The binder covers a surface of its target, an Immunity protein 63 domain-containing protein from Mycobacteriaceae, where an N-terminal helix lies beside a beta strand. The helix offers side chains to pack against, and the strand offers backbone groups for hydrogen bonding. Every structure and effect described here is computed by a predictive model rather than measured.

Target sequence: MKTLLEFIVRYVQVLYLNPAYRFTDSRTRGLADIDASVSISSDQLRWEIANDRGQIGITVAPLRYANDENWFWLSLIRQYLDGGSDTEQGSSLDLAEWLTQNLVRVEALFADEATAPDVCAKLVALRRSNSYKNWGWPKPGPDDIDP

Starting minibinder, 94 residues: GIKKTEVLIFLNENGQLVIEIRVFYEKDNEADEKAARKEAMQQILATYIAIDNKGLLPEVDPKITVDTDHKERILTVTMVITSDEGFDLDEVLN

Folding the sequences together gives this model.
Amino acid sequence: MKTLLEFIVRYVQVLYLNPAYRFTDSRTRGLADIDASVSISSDQLRWEIANDRGQIGITVAPLRYANDENWFWLSLIRQYLDGGSDTEQGSSLDLAEWLTQNLVRVEALFADEATAPDVCAKLVALRRSNSYKNWGWPKPGPDDIDP
Amino acid sequence: GIKKTEVLIFLNENGQLVIEIRVFYEKDNEADEKAARKEAMQQILATYIAIDNKGLLPEVDPKITVDTDHKERILTVTMVITSDEGFDLDEVLN
């Protein structure tokens, strides 16, 4: 929790200084310094900042279109908006800095009821495309894949 | 601007540890409210770290709230920390 809170206070000011956003959840597990999450939400978007075993990540879910698939890494959002490969999107610090400059663009992706479901579908498709390029299918297991 | 900052640490009636940061700001405008919110978040982080460095915060779910009293010009950030083991306030403060 400490490392996560340091990151939020220093680099995620764009959310907690904005009165449209409020803290909506927090969670820790056994190794609380390296396995913790905080949620900061507006009426439209739920942001989750998580320390997952020492790696800080930022995700967003559009609350009106919430489901198990409509939960997106900020790196995927940046790739969708600015282009480039999934490996070129930068560190958690780079992404937090990008979010500071681009929050309004991200909010706009999900603001229009006429287009937001299509945006969600395109983001899901982009995530699937990234996964196929990086890992392939079927993924080799310990038991070897039968050719 | 900011007039003063108060840090309160206590146990509530449910035995939860409460860290309350109260920031008194000078003017009822957006600039002073933003400055107060930034100050309060920096202070709650510093206080959390000080307590965590003593090893007093294992497996806790802190709940953070922000409240603004526009009439009195006070911004309050409150962290409520629950632990199954409870807290010894003397250890937290010393």

The binder begins with two contact strips. Along its first helix, R37, M41, L45, Y48, I49 and N53 meet the target's helical face, between M1 and L17. Binder residues E59 to I64, in a loop and the third strand, follow the target from F23 to G30. This is our first working design.

Round 1 introduces K38P and N53R, and predicted engagement of the target wanes sharply. Beforehand, binder K38 only grazes target Q13 and L17, while N53 hydrogen bonds to target K2. The variant cannot be placed reliably on the target. Proline lacks the amide hydrogen a helix needs, so distortion is plausible, but its effect cannot be separated from that of bringing arginine near a positive lysine.

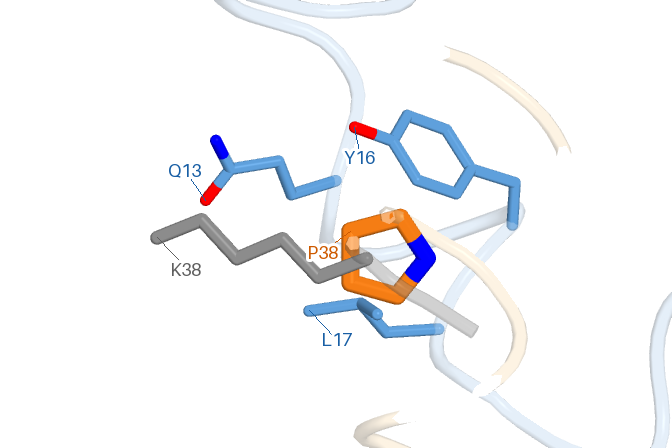
K38P near target Q13, Y16 and L17, with the old side chain gray, the new one orange and target residues blue. In every panel, a dashed line is a polar contact in that particular model; the description keeps to bonds found in a majority of the models.

Round 2 tries R37V and K38V, with no real consequence for modelled complex formation. Binder V37 keeps the arginine's contact with target L17 and adds Y16, while binder V38 also rests against L17. The hydrogen bond from N53 to target K2 disappears. Small gains and losses may cancel, and the working design stays as it is.

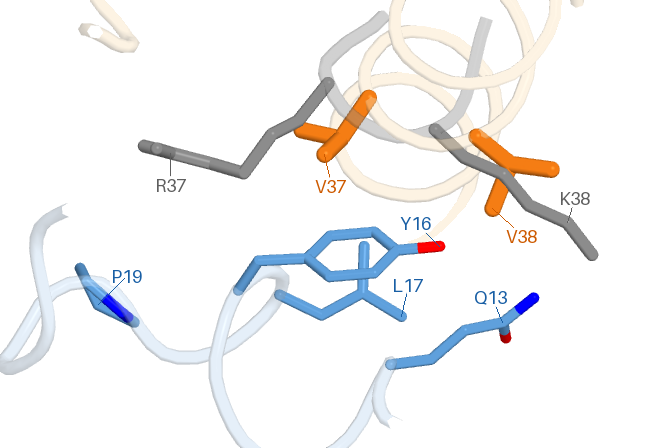
R37V and K38V beside target Q13, Y16, L17 and P19.

In round 3, the Q42K and Y48R variant has a far looser predicted grip. Binder Q42 scarcely reaches target V9, but Y48 lies against target M1, K2 and L5. With no dependable model of the new complex, we can only infer that losing the ring, adding positive charges, or both, suits this face poorly. Neither mutation is kept.

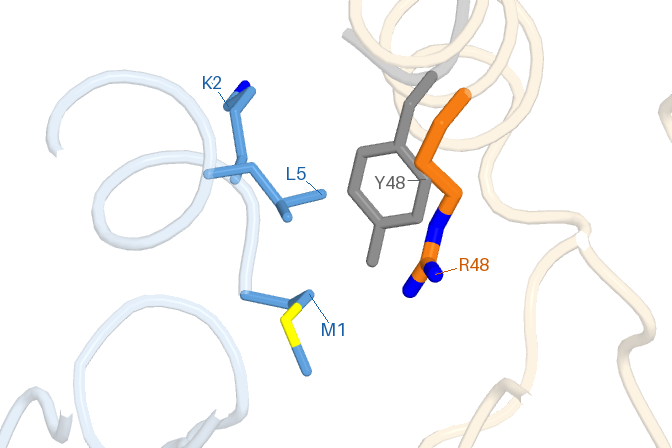
Y48R beside target M1, K2 and L5.

Round 4 compares the working design with a K38F and D61N variant, and the better predicted binder is the variant. Binder F38 rests on target Q13, which the lysine only brushed. Binder N61 hydrogen bonds to target S26, whereas the aspartate bonded to the backbone of target T28. Broader packing or a neutral amide able to donate hydrogen bonds could each help. Both mutations are carried forward.

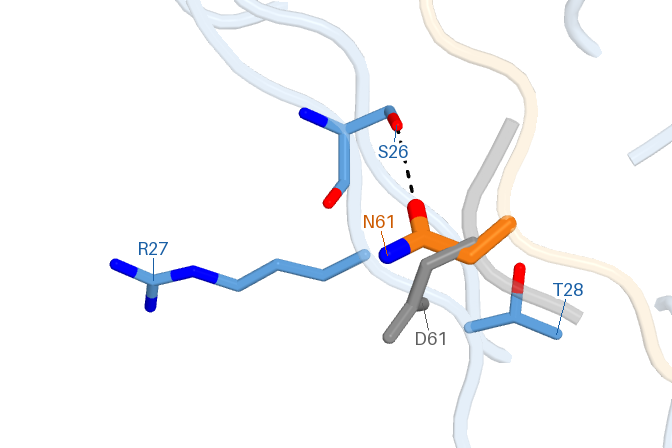
D61N beside target S26, R27 and T28.

In round 5, Q42L leaves computed binding about as it is. Leucine makes fuller contact with target V9 than glutamine does, but binder I49 loses target E6 and binder E59 loses target G30. A sensible hydrophobic pairing may thus be offset elsewhere, and we keep Q42.

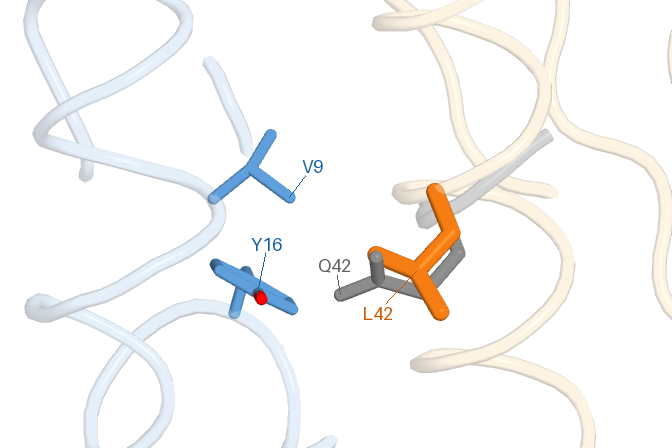
Q42L beside target V9 and Y16.

The outcome of round 6, M41Y with P62N, is a large loss of predicted binding. Binder M41 normally nestles among target V9, Y16 and F23, while P62 touches target M1 and makes a backbone hydrogen bond with target S26. The variant has no trustworthy placement. Tyrosine may be too bulky for the methionine's niche, or asparagine may loosen a backbone that proline holds in shape. We discard the pair.

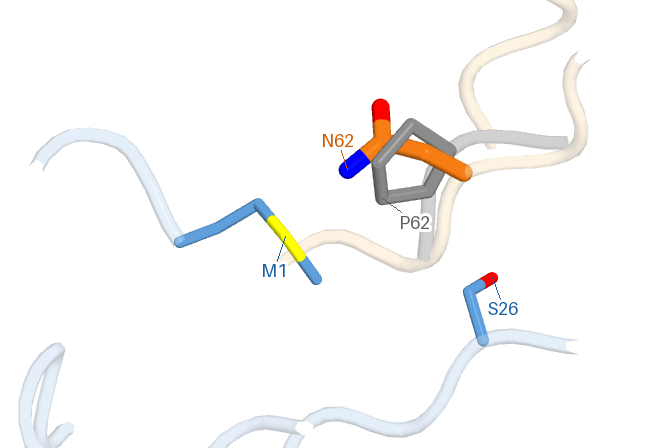
P62N near target M1 and S26, with the variant laid onto the earlier design's pose.

Round 7 combines R37V with I49Y, and modelled engagement falls steeply. In the working design, R37 lies against target L17 and P19, and I49 against target K2 and E6; the new contacts are too uncertain to read. Since R37V is tolerated in round 2, crowding by tyrosine is a reasonable suspicion, though the differing backgrounds leave it unproven. Neither is retained.

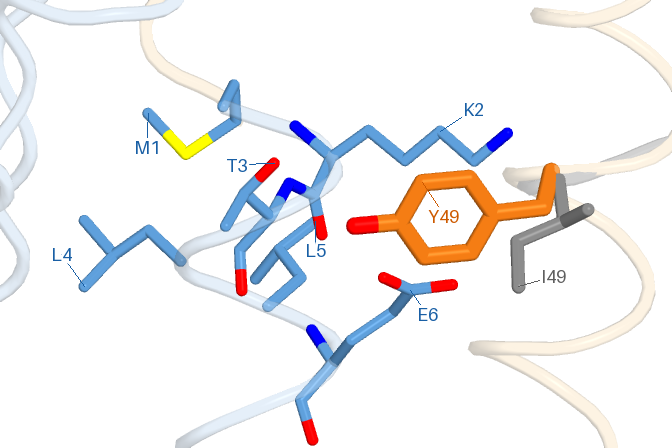
I49Y near target M1 through E6, with the variant laid onto the earlier design's pose.

Round 8 makes the single mutation V66Q, and the consequence for predicted complex formation is a large gain. Valine has no steady contact, whereas glutamine lies against target R22 and F23 and hydrogen bonds to the F23 backbone through both its side chain and its own backbone. The binder shifts: its R37 now bonds to the backbone of target Y16 and N18, and its E30 meets target P19, while binder F38, E59 and V60 give up contacts. The longer, polar side chain appears to secure the strand edge in a way valine cannot. Q66 joins the working design.

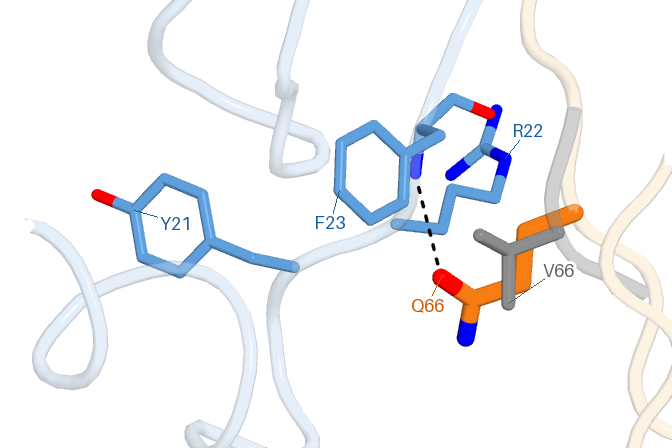
V66Q near target Y21, R22 and F23, with the old binder laid onto the new pose.

In round 9, T65F weakens expected binding. Threonine just brushes target F23 and D25, and phenylalanine finds no stable partner. Binder E59, P62 and K63 gain contacts while N61 loses target A36, so the contacts do not readily explain the decline. T65 stays.

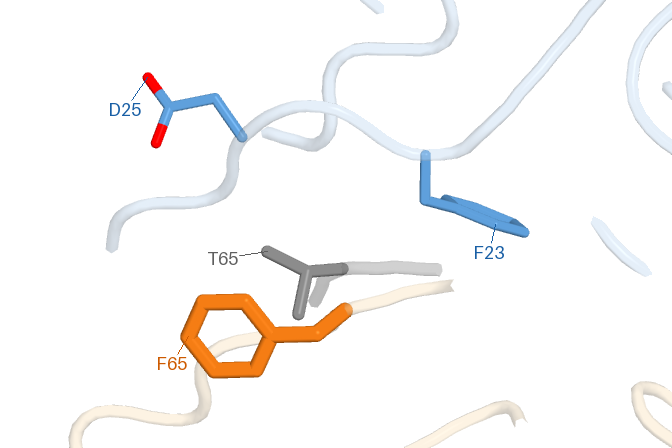
T65F near target F23 and D25.

Round 10 sets the working design against an L45I variant, and the better predicted binder is the working design. Both side chains touch target L5, E6 and V9. The variant even gains hydrogen bonds to target S26 and T28, though N61 again loses target A36. Contacts alone give no clear reason; perhaps isoleucine, branching close to the backbone, fits this helical site less well.

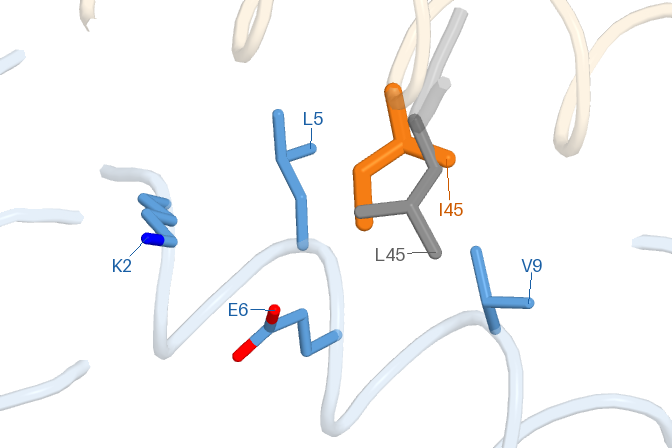
L45I among target K2, L5, E6 and V9.

In round 11, R37E and K63I greatly weaken modelled binding, leaving no credible arrangement of the complex. Binder K63 has no steady partner at this stage, but R37 hydrogen bonds to the backbone of target Y16, N18 and Y21. Glutamate cannot donate such bonds to carbonyl oxygens, which offers a likely explanation, although K63I may contribute. Both are dropped.

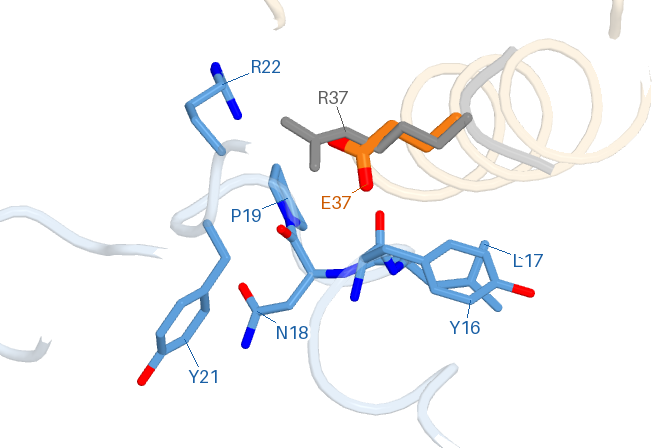
R37E near target Y16, L17, N18, P19, Y21 and R22.

The outcome of round 12, I49T with I64L, is a gain in predicted binding. Binder T49 touches target K2, as isoleucine did. Binder L64 keeps target F23, reaches target V38, and makes backbone hydrogen bonds with target D25 and S26. Nearby, binder P58, E59 and V60 engage target A32, L31 and T28, respectively, while binder E30 and N61 each lose a contact. Leucine's shape may seat the strand better, but the two mutations are not tested apart. Both enter the working design.

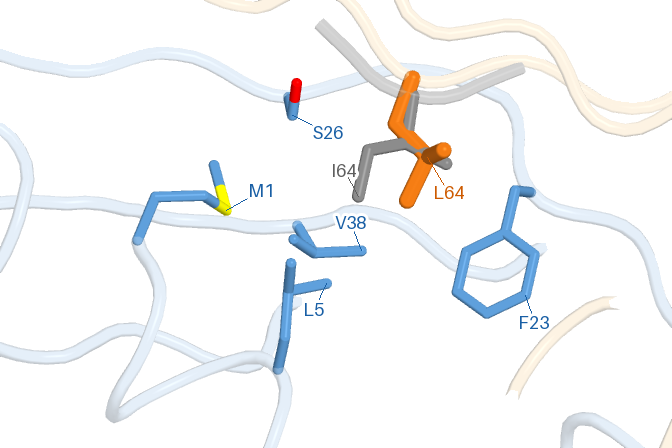
I64L among target M1, L5, F23, S26 and V38.

Round 13 brings Y48M, and computed engagement drops sharply. Tyrosine spans target M1, K2 and L5, while methionine retains only L5. Binder P58, E59 and N61 also lose contacts, although E30 regains target P19. The broad ring seems to cover the start of the target helix and may steady the neighbouring binder loop. We keep Y48.

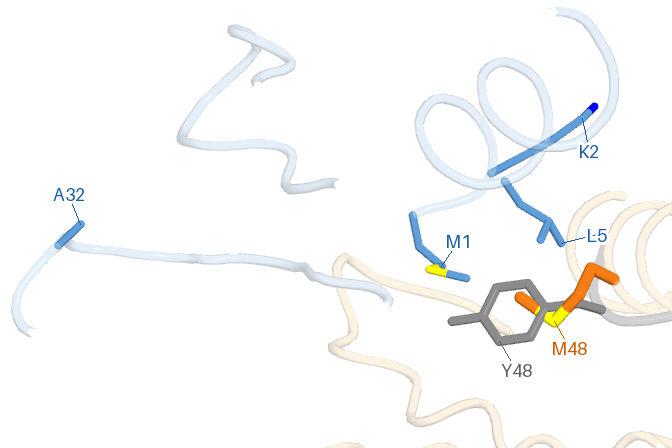
Y48M near target M1, K2, L5 and A32.

Round 14 pairs K34Y with Q66Y, at a large cost to predicted complex formation. Binder Y34 adds target P19 to the lysine's contact with L17. Binder Y66 still touches target F23, but loses target R22 and the glutamine's hydrogen bonds, and binder L64 parts from target D25 and V38. Extra packing apparently cannot replace strand pairing, though neither mutation is isolated. Both are set aside.

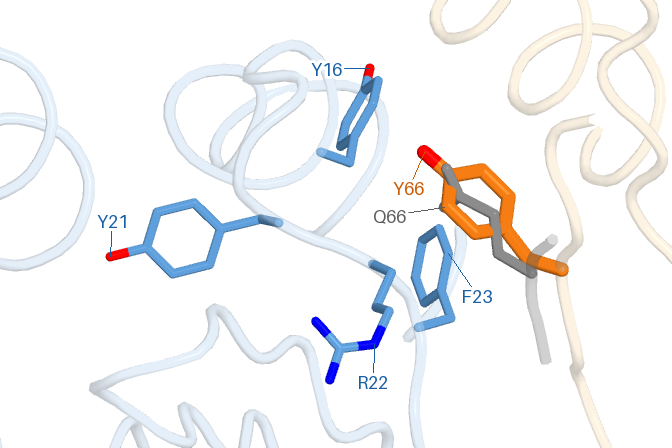
Q66Y near target Y16, Y21, R22 and F23.

In round 15, the K63R and M79Q variant has a looser modelled grip. Arginine preserves the salt bridge to target D25 but not the lysine's bond to the backbone of target S26. Binder position 79, on the fourth strand, skims target L5 before and M1 and L5 after, while binder L64 loses target V38. Either the missing bond or a polar amide near hydrophobic residues could be responsible. The working design stands.

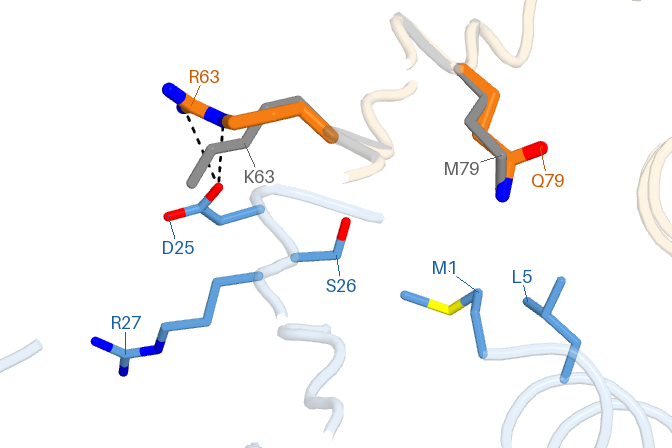
K63R and M79Q near target M1, L5, D25, S26 and R27.

Round 16 weighs R37K with T68V against the working design, which remains by far the better predicted binder. Binder R37 bonds to the backbone of target Y16, N18, P19 and Y21; lysine keeps only the bonds to N18 and Y21. Binder V68 grazes target R22, where threonine had no steady contact. Elsewhere, binder K34 and L64 lose contacts while E30 and M79 gain them. Arginine's branched head probably bridges carbonyls that lysine cannot, although T68V may share the blame.

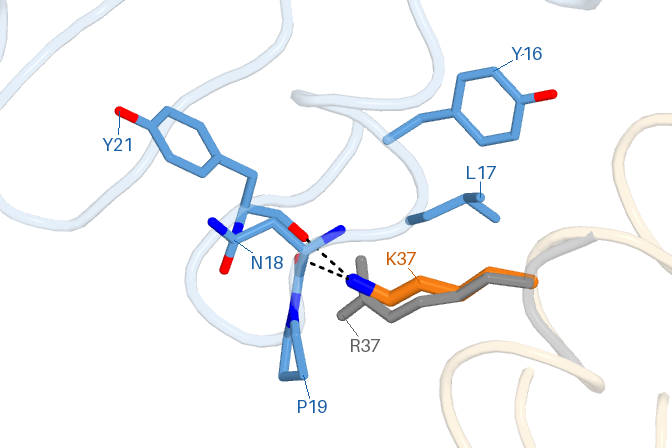
R37K beside target Y16, L17, N18, P19 and Y21.

The best design overall comes from round 12. It carries K38F, I49T, D61N, I64L and V66Q, has a confidently modelled interface, and is predicted to bind far better than the start.

Its sequence: GIKKTEVLIFLNENGQLVIEIRVFYEKDNEADEKAARFEAMQQILATYTAIDNKGLLPEVNPKLTQDTDHKERILTVTMVITSDEGFDLDEVLN

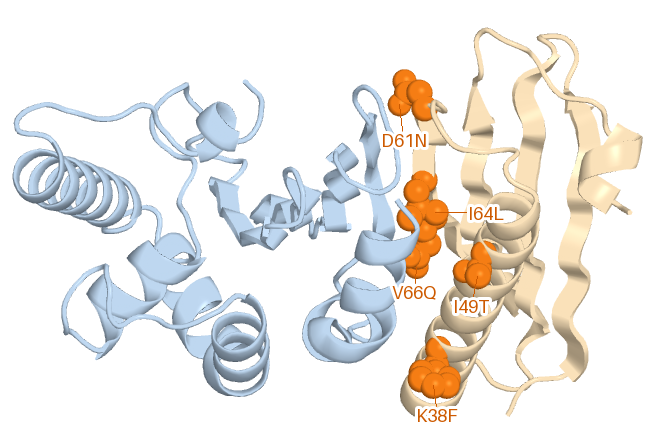
The whole final complex, with the target pale blue, the binder pale orange and side chains that differ from the start as orange spheres.

For this target, the predictions favor a binder that packs a helix against the helical face and pairs a strand with target F23 to T28. On the binder helix, they favor a broad aromatic at 48, leucine over isoleucine at 45 and, on evidence from paired mutations, flexible methionine at 41 and arginine at 37 to reach the backbone of target Y16 to Y21.

On the binder strand, the clearest preference is glutamine at 66, bonding to the backbone of target F23. Binder L64, K63 and N61 are also favored, as are F38 and T49 on the helix, though none is tested alone. The predictions argue against phenylalanine at binder position 65 and, more tentatively, against proline within the helix, tyrosine at 41, 49 or 66, negative charge at 37, and added positive charge near target K2.